# Changing a nanobody against a cupin barrel protein, residue by residue

The target was Cupin 2 conserved barrel domain-containing protein.

Target sequence: MGSGLQIIRREQSARSRQHRGIFSQVIYERDGLEILHTEMESGSVFDSQEFGDFSAAHYVIEGTPVFRQLHERADLMPGDSIVFLDQNAYTISNGAPDRSVFLSVLFKPCAAQLESNQLATKETLA

Starting nanobody, numbered sequentially: DVQLQESGGGLVQAGGSLRLSCAASGSIDSFDMVGWWRQAPGKEREFVARIVDGGDTALADSVKGRFTISIDSAENTLALQMNRLKPEDTAVYYCFAVGARRYWGQGTQVTVSS

A model of the two together, with the target as the first chain:
């Protein structure tokens, strides 16, 4: 097999998005899995419902973003991670004066696992 | 569902002032962040100002020293005081709030004539 190594430089992203103070670089995208490096300027807001249904994990690199799903609020710091076990919508907001930077893994679990995750989340959040 | 309604927009001469208000259907103090964005013709929306839970404020560099953002908890409104207005401030101004969702108002037009 040939080399599987690929280097994704921040300045040479093959695909990036920019919208209302949010700058995302796609690191990897295949088979329902997406890995993103995201920078959010002060005052910017990500609403997951605008991007479809997915499960997600986020790892904070810089800043103090706020994550919210329903009534559950999490104020994260660099090094913290948060996982959304279902495909229910959530928001990320950067209310700090400095930018927030985080790595995101977006994915669609299989149907059986998705059903179990959504049931557990409803019971926890209710 | 949260409803936001802006008021106070209009036409004003350069150097003048306007005060925008945003009324919310739910308690404005319950959101993680509230504030204002604006959209000039042919451009994307851009950040203007916000207040976070706990009361800290921030404004975009382009409006610092000229605009002030505040909440009136008794009236349940968010306000944007805009002083020393410039033609570059001409835009539709949108109130926003974020909690479980991000909510926008319908916008109010501000036009600054030279």
């Amino acid at each position: 097999m040939g080399s599987g190594l690929q280097i994704i430089r921040r300045e040479q992203s093959a695909r990036s998005r920019q919208h209302r103070g949010i700058f995302s670089q796609v690191i990897y995208e295949r088979d329902g899995l997406e890995i993103l490096h995201t920078e959010m300027e002060s005052g910017s807001v990500f609403d997951s419902q605008e991007f479809g249904d997915f499960s997600a994990a986020h790892y904070v690199i810089e800043g103090t973003p706020v994550f919210r799903q329903l009534h559950e609020r999490a104020d994260l710091m660099p090094g913290d991670s948060i996982v959304f076990l279902d495909q229910n919508a959530y928001t990320i907001s950067n209310g700090a004066p400095d930018r927030s930077v985080f790595l995101s893994v977006l994915f669609k679990p299989c149907a059986a696992q998705l059903e179990s995750n959504q049931l557990a989340t409803k019971e926890t959040l209710a | 569902d949260v409803q936001l309604q802006e008021s106070g927009g209009g036409l004003v001469q350069a150097g003048g002032s306007l005060r925008l208000s945003c009324a919310a259907s739910g308690s404005i103090d319950s959101f993680d962040m509230v504030g204002w964005w604006r959209q000039a013709p042919g451009k994307e929306r851009e950040f203007v100002a916000r207040i976070v839970d706990g009361g800290d404020t921030a404004l975009a560099d382009s409006v610092k020293g000229r605009f002030t953002i505040s909440i009136d908890s008794a009236e349940n409104t968010l306000a944007l005081q805009m002083n020393r207005l410039k033609p570059e401030d001409t835009a539709v101004y949108y109130c926003f709030a974020v909690g479980a969702r991000r909510y926008w108002g319908q916008g109010t037009q501000v036009t600054v004539s030279s």

Every structure and binding effect described here was predicted by computation rather than measured.

## Met33Ile

With Met33Ile, predicted binding ranked far below that of the starting design. The binder's Met33, in the CDR1 loop, had rested against target Gly43, whereas the isoleucine candidate had no reliable placement. Glycine leaves the backbone exposed, and flexible methionine may lie against it more easily than a branched side chain.

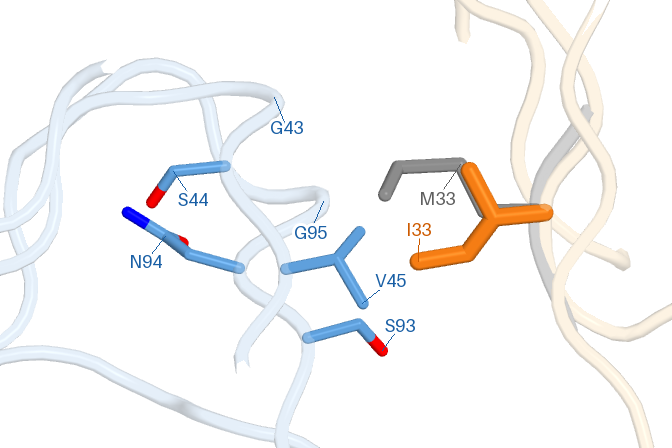
Met33Ile overlaid on the earlier pose, with the old side chain gray, the new one orange and target residues, including Gly43 and Ser44, blue. Each close-up shows one of several predicted models, with close polar atoms joined by dashes; some don't hold up in repeat predictions, and the text doesn't count them.

## Arg101Leu

Arg101Leu amounted to a large downgrade in modelled binding. In the binder's CDR3, Arg101 had formed a salt bridge with target Asp47 and a hydrogen bond with target Gln49. Leucine can make neither, and it only grazed the target's Gln49 and Thr91, suggesting that this patch needs a long, polar partner.

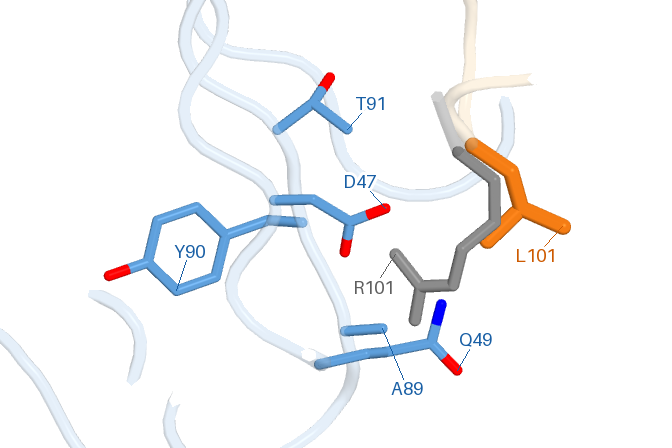
Arg101Leu beside target Asp47, Gln49 and Thr91.

## Asp32Glu

The computed verdict on Asp32Glu was strongly destabilizing. Asp32, in the binder's CDR1, had made salt bridges with target Arg68 and Arg73, but with glutamate no convincing complex emerged. Since the charge was unchanged, the extra methylene may have carried the acid out of position.

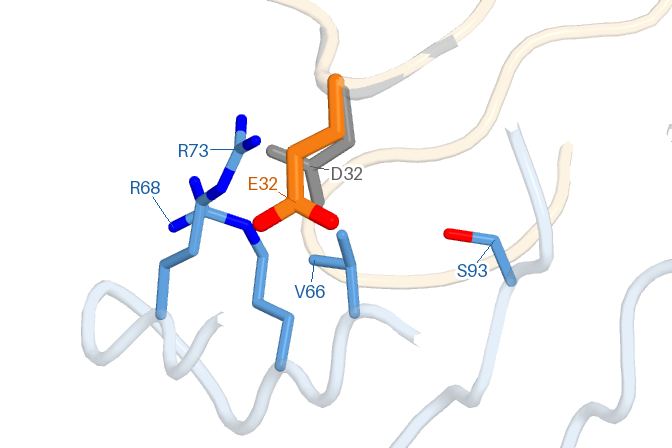
Asp32Glu overlaid on the earlier pose, near target Arg68 and Arg73.

## Arg50Gly

What Arg50Gly did, basically, was sharply reduce predicted binding. The binder's Arg50, in CDR2, had lain against target Gly95 and hydrogen-bonded to its backbone. The glycine candidate could not be placed with confidence, perhaps because removing the whole side chain left a gap.

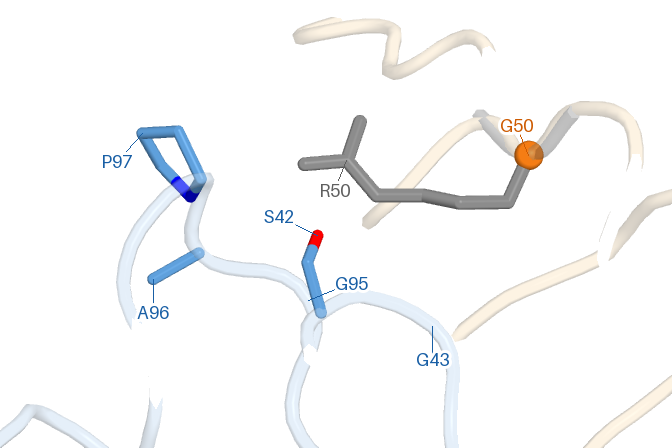
Arg50Gly overlaid on the earlier pose, near target Gly95, Ala96 and Pro97.

## Phe96Val

Owing to Phe96Val, the modelled complex weakened greatly, and its arrangement became uncertain. Phe96, at the base of the binder's CDR3, had only brushed target Gly43 and Val45, so direct contacts did not explain the loss. Its ring may instead support the binder's own structure.

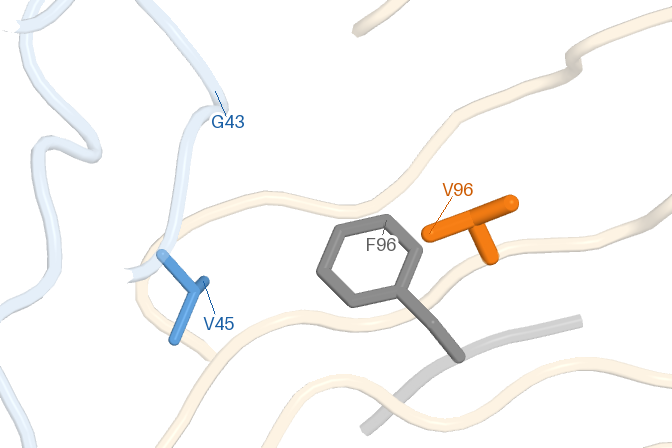
Phe96Val beside target Gly43 and Val45.

## Ala58Leu

With Ala58Leu, the binder ranked above the starting design in predicted binding. Its Ala58, in CDR2, had made no consistent contact, while leucine reached target Pro97. Nonpolar packing on the proline ring plausibly supplied the gain, even though binder Asp32 stopped packing against target Arg73 while keeping the salt bridge. This candidate became the current lead, and Leu58 was carried forward.

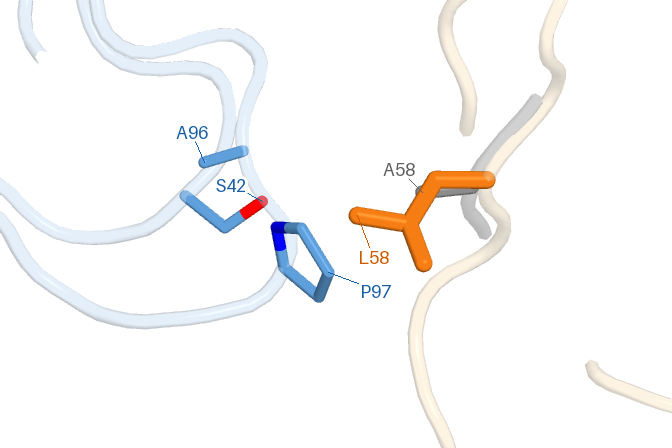
Ala58Leu beside target Ser42, Ala96 and Pro97.

## Gly99His

Gly99His was a major downgrade from the current lead in computed binding. The backbone of Gly99, in the binder's CDR3, had hydrogen-bonded to target Thr91. With histidine there was no dependable binding arrangement, possibly because the bulky ring was hard to accommodate there.

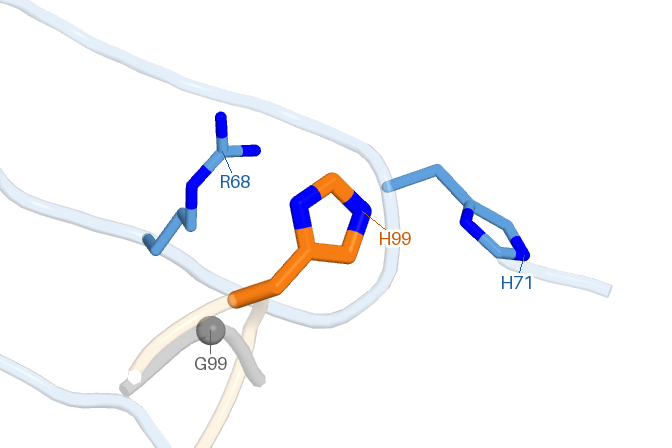
Gly99His beside target Arg68 and His71.

## Ala100Lys

For Ala100Lys, the prediction was a severe loss of binding stability. The binder's Ala100, in CDR3, had made a nonpolar contact with target Leu70, and the lysine candidate found no clear place on the target. A long, positive side chain may be a poor match for that spot, especially with target Arg68 nearby.

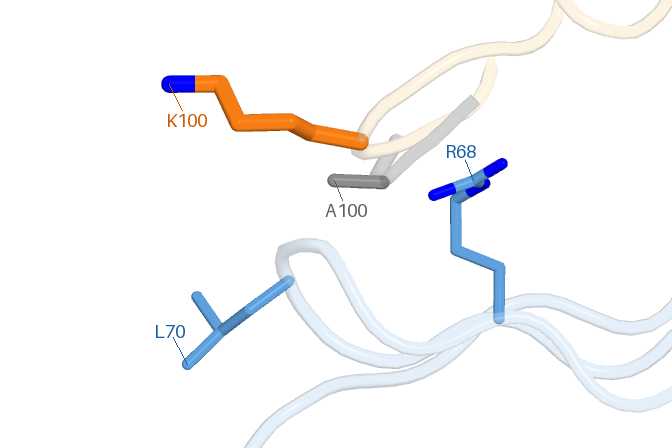
Ala100Lys overlaid on the earlier pose, near target Arg68 and Leu70.

## Val98Tyr

In essence, Val98Tyr cut expected binding steeply. Val98, in the binder's CDR3, had nestled against the target's strand residues Val45 and Thr91. Tyrosine left the docking unresolved, and was probably too large for a space that suited valine.

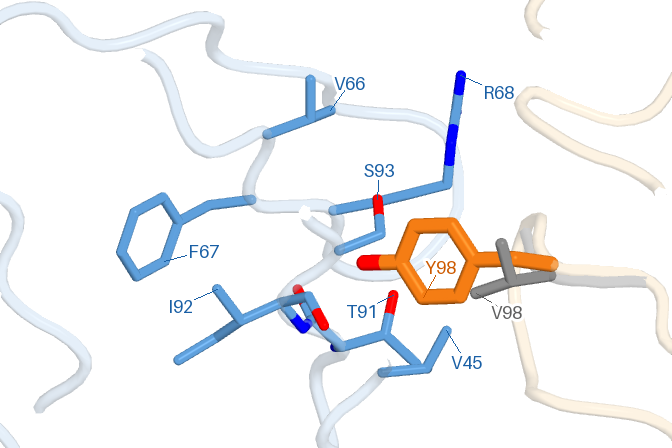
Val98Tyr overlaid on the earlier pose, near target Val45, Arg68 and Thr91.

## Val98Pro

As a result of Val98Pro, the predicted complex became much weaker. Valine's fit against target Val45 and Thr91 gave way to an uncertain placement. Proline is similar in size, but it restricts the backbone and lacks an amide hydrogen, which may have distorted the binder's CDR3.

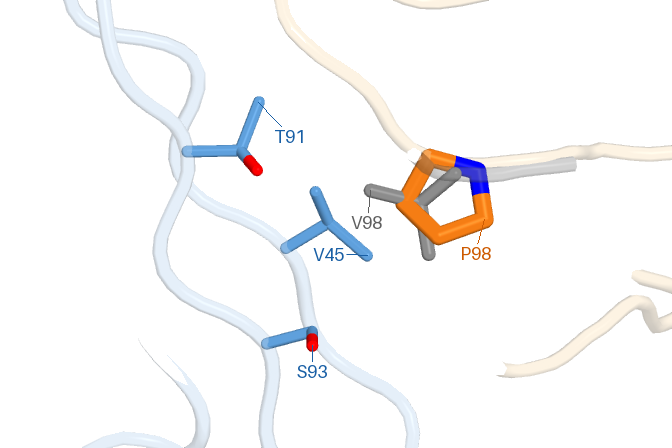
Val98Pro overlaid on the earlier pose, near target Val45, Thr91 and Ser93.

## Phe96Leu

With Phe96Leu, modelled binding fell far below the current lead's. No trustworthy complex emerged, although the binder's phenylalanine had scarcely touched target Gly43 and Val45. Alongside the valine result, this suggested that being hydrophobic was not enough and that the ring's size or shape mattered.

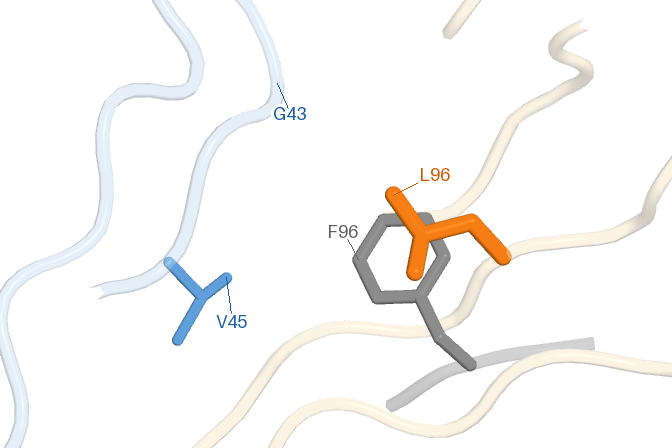
Phe96Leu beside target Gly43 and Val45.

## Asp32Pro

Asp32Pro came out as a steep downgrade in predicted binding. It removed the binder's acid that had paired with target Arg68 and Arg73, and the candidate had no well-defined bound position. Lost charge pairing and a constrained CDR1 backbone could both have contributed.

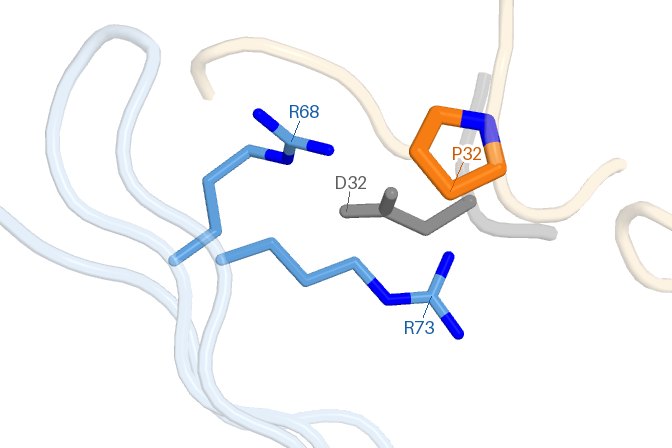
Asp32Pro overlaid on the earlier pose, near target Arg68 and Arg73.

## Met33Leu

The verdict on Met33Leu was heavily destabilizing for the modelled complex. The binder's methionine had covered target Gly43, but leucine, like isoleucine, gave no reliable fit. Both replacements are hydrophobic and branched, supporting the inference that this position favors a slender, flexible chain.

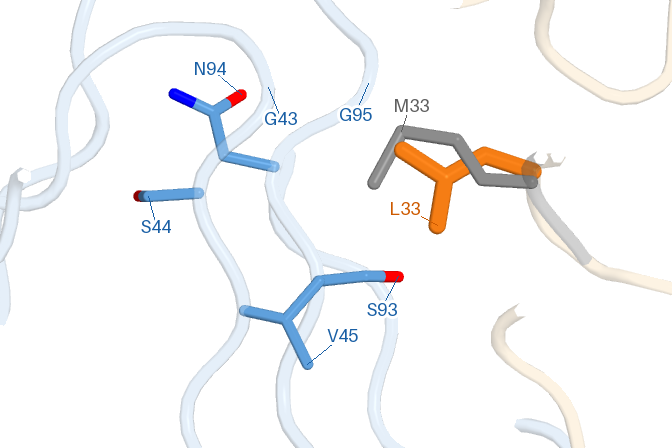
Met33Leu beside target Gly43, Ser44 and Val45.

## Val98Arg

What Val98Arg did was greatly lower computed binding. Valine had sat against target Val45 and Thr91, but the binder now docked differently. Its arginine formed a salt bridge with target Glu41 and a hydrogen bond to the backbone of target Pro97, while pressing against the like-charged target Arg99. The original site probably could not house a long, charged residue, and the new contacts did not appear to compensate.

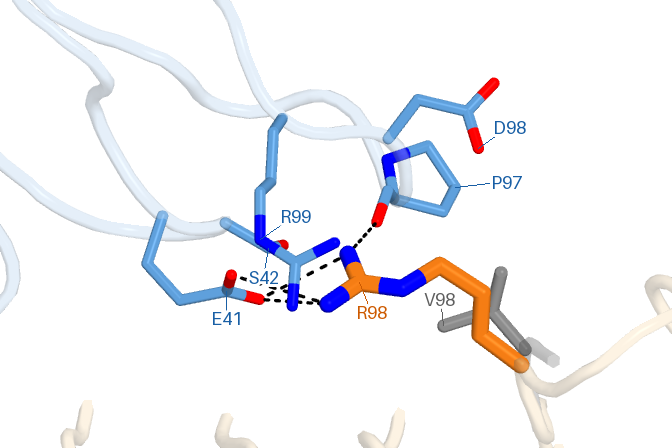
Val98Arg with the old binder overlaid on the new pose, near target Glu41, Pro97 and Arg99.

## Arg102Leu

Owing to Arg102Leu, the predicted complex strengthened. The binder's Arg102, in CDR3, had made a salt bridge with target Glu50 and a hydrogen bond to the backbone of target Val45, but it also sat close to the positive target Arg20.

Leucine gave up those bonds while keeping the packing against target Val45 and Asp47 and the backbone hydrogen bond to Asp47. Relief from charge repulsion plausibly outweighed what was lost. This candidate, carrying Ala58Leu+Arg102Leu, became the current lead.

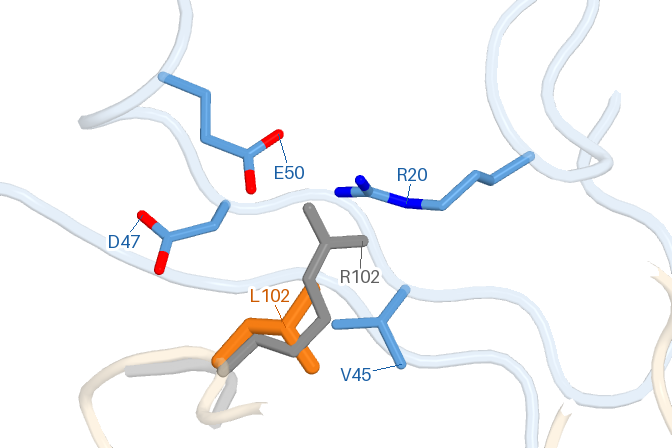
Arg102Leu beside target Arg20, Val45, Asp47 and Glu50.

## Arg50Leu

With Arg50Leu, the binder ranked about level with the current lead in expected binding. Leucine still lay against target Gly95, though the hydrogen bond disappeared, as did the contact between binder Met33 and target Gly43. Given how poorly glycine had fared in the starting design, bulk at position 50 seemed to matter more than the hydrogen bond. The change was not kept.

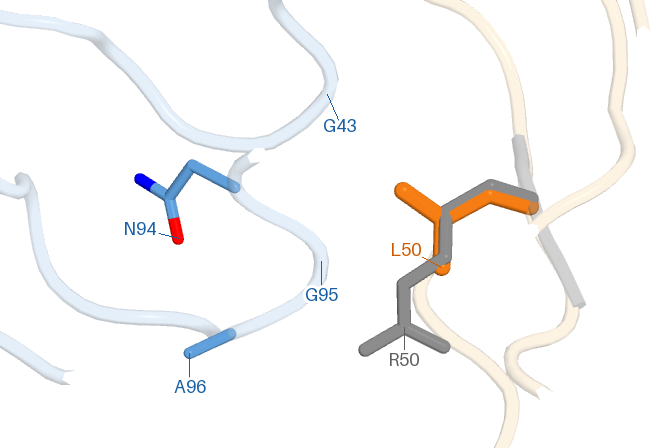
Arg50Leu beside target Gly43, Asn94 and Gly95.

## Gly99Asp

Gly99Asp was a roughly neutral change for predicted binding. The backbone hydrogen bond to target Thr91 survived, binder Ala100 gained a contact with target Gln69, and binder Asp32 lost its packing against target Arg68. Glycine was therefore not essential here, and a small acid may suit the surroundings of Arg68 better than histidine did in the earlier lead. The current lead stayed as it was.

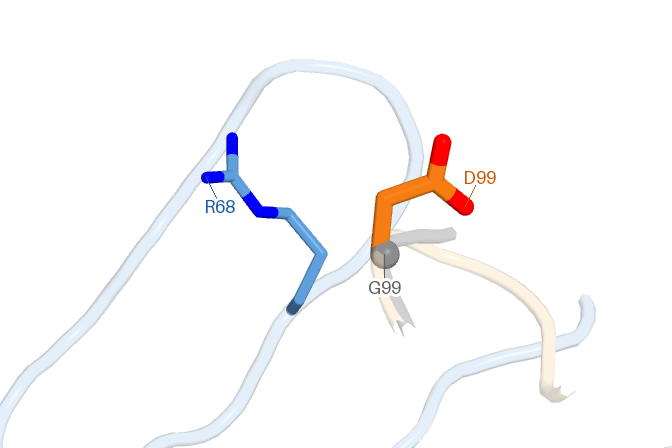
Gly99Asp beside target Arg68.

## The final design

The best design was Ala58Leu+Arg102Leu, which ranked far above the start in predicted binding and had a confidently modelled interface.

Final sequence: DVQLQESGGGLVQAGGSLRLSCAASGSIDSFDMVGWWRQAPGKEREFVARIVDGGDTLLADSVKGRFTISIDSAENTLALQMNRLKPEDTAVYYCFAVGARLYWGQGTQVTVSS

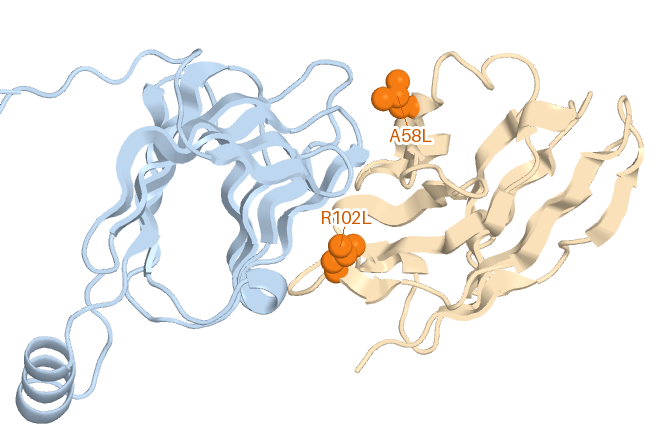
The whole final complex, with the target pale blue, the binder pale orange and the Ala58Leu+Arg102Leu side chains as orange spheres.

## What this target wants from a binder

The predictions favored a close fit between the binder's CDR3 and the target's strands. That meant compact Val98 against target Val45 and Thr91, a backbone hydrogen bond from glycine or aspartate at 99 to target Thr91, and small Ala100 against the neighboring target Leu70. Long, polar Arg101 engaged target Gln49, though its salt bridge to target Asp47 was absent from the final model.

Elsewhere on the binder, they favored short, acidic Asp32 facing target Arg68 and Arg73, unbranched Met33, aromatic Phe96, and enough bulk at 50 to cover target Gly95. Leucine was preferred over arginine at 102, near target Arg20, and over alanine at 58. The contact between Leu58 and target Pro97 did not persist in the final model, so the reason for that gain remains tentative.

The predictions argued against branching at binder position 33, lengthening the acid at 32, proline at 32 or 98, and stripping away the side chain at 50, the ring at 96 or the polar group at 101. They also disfavored large or positive side chains across 98 to 100 and, apparently, a positive charge at 102, even one that made a salt bridge.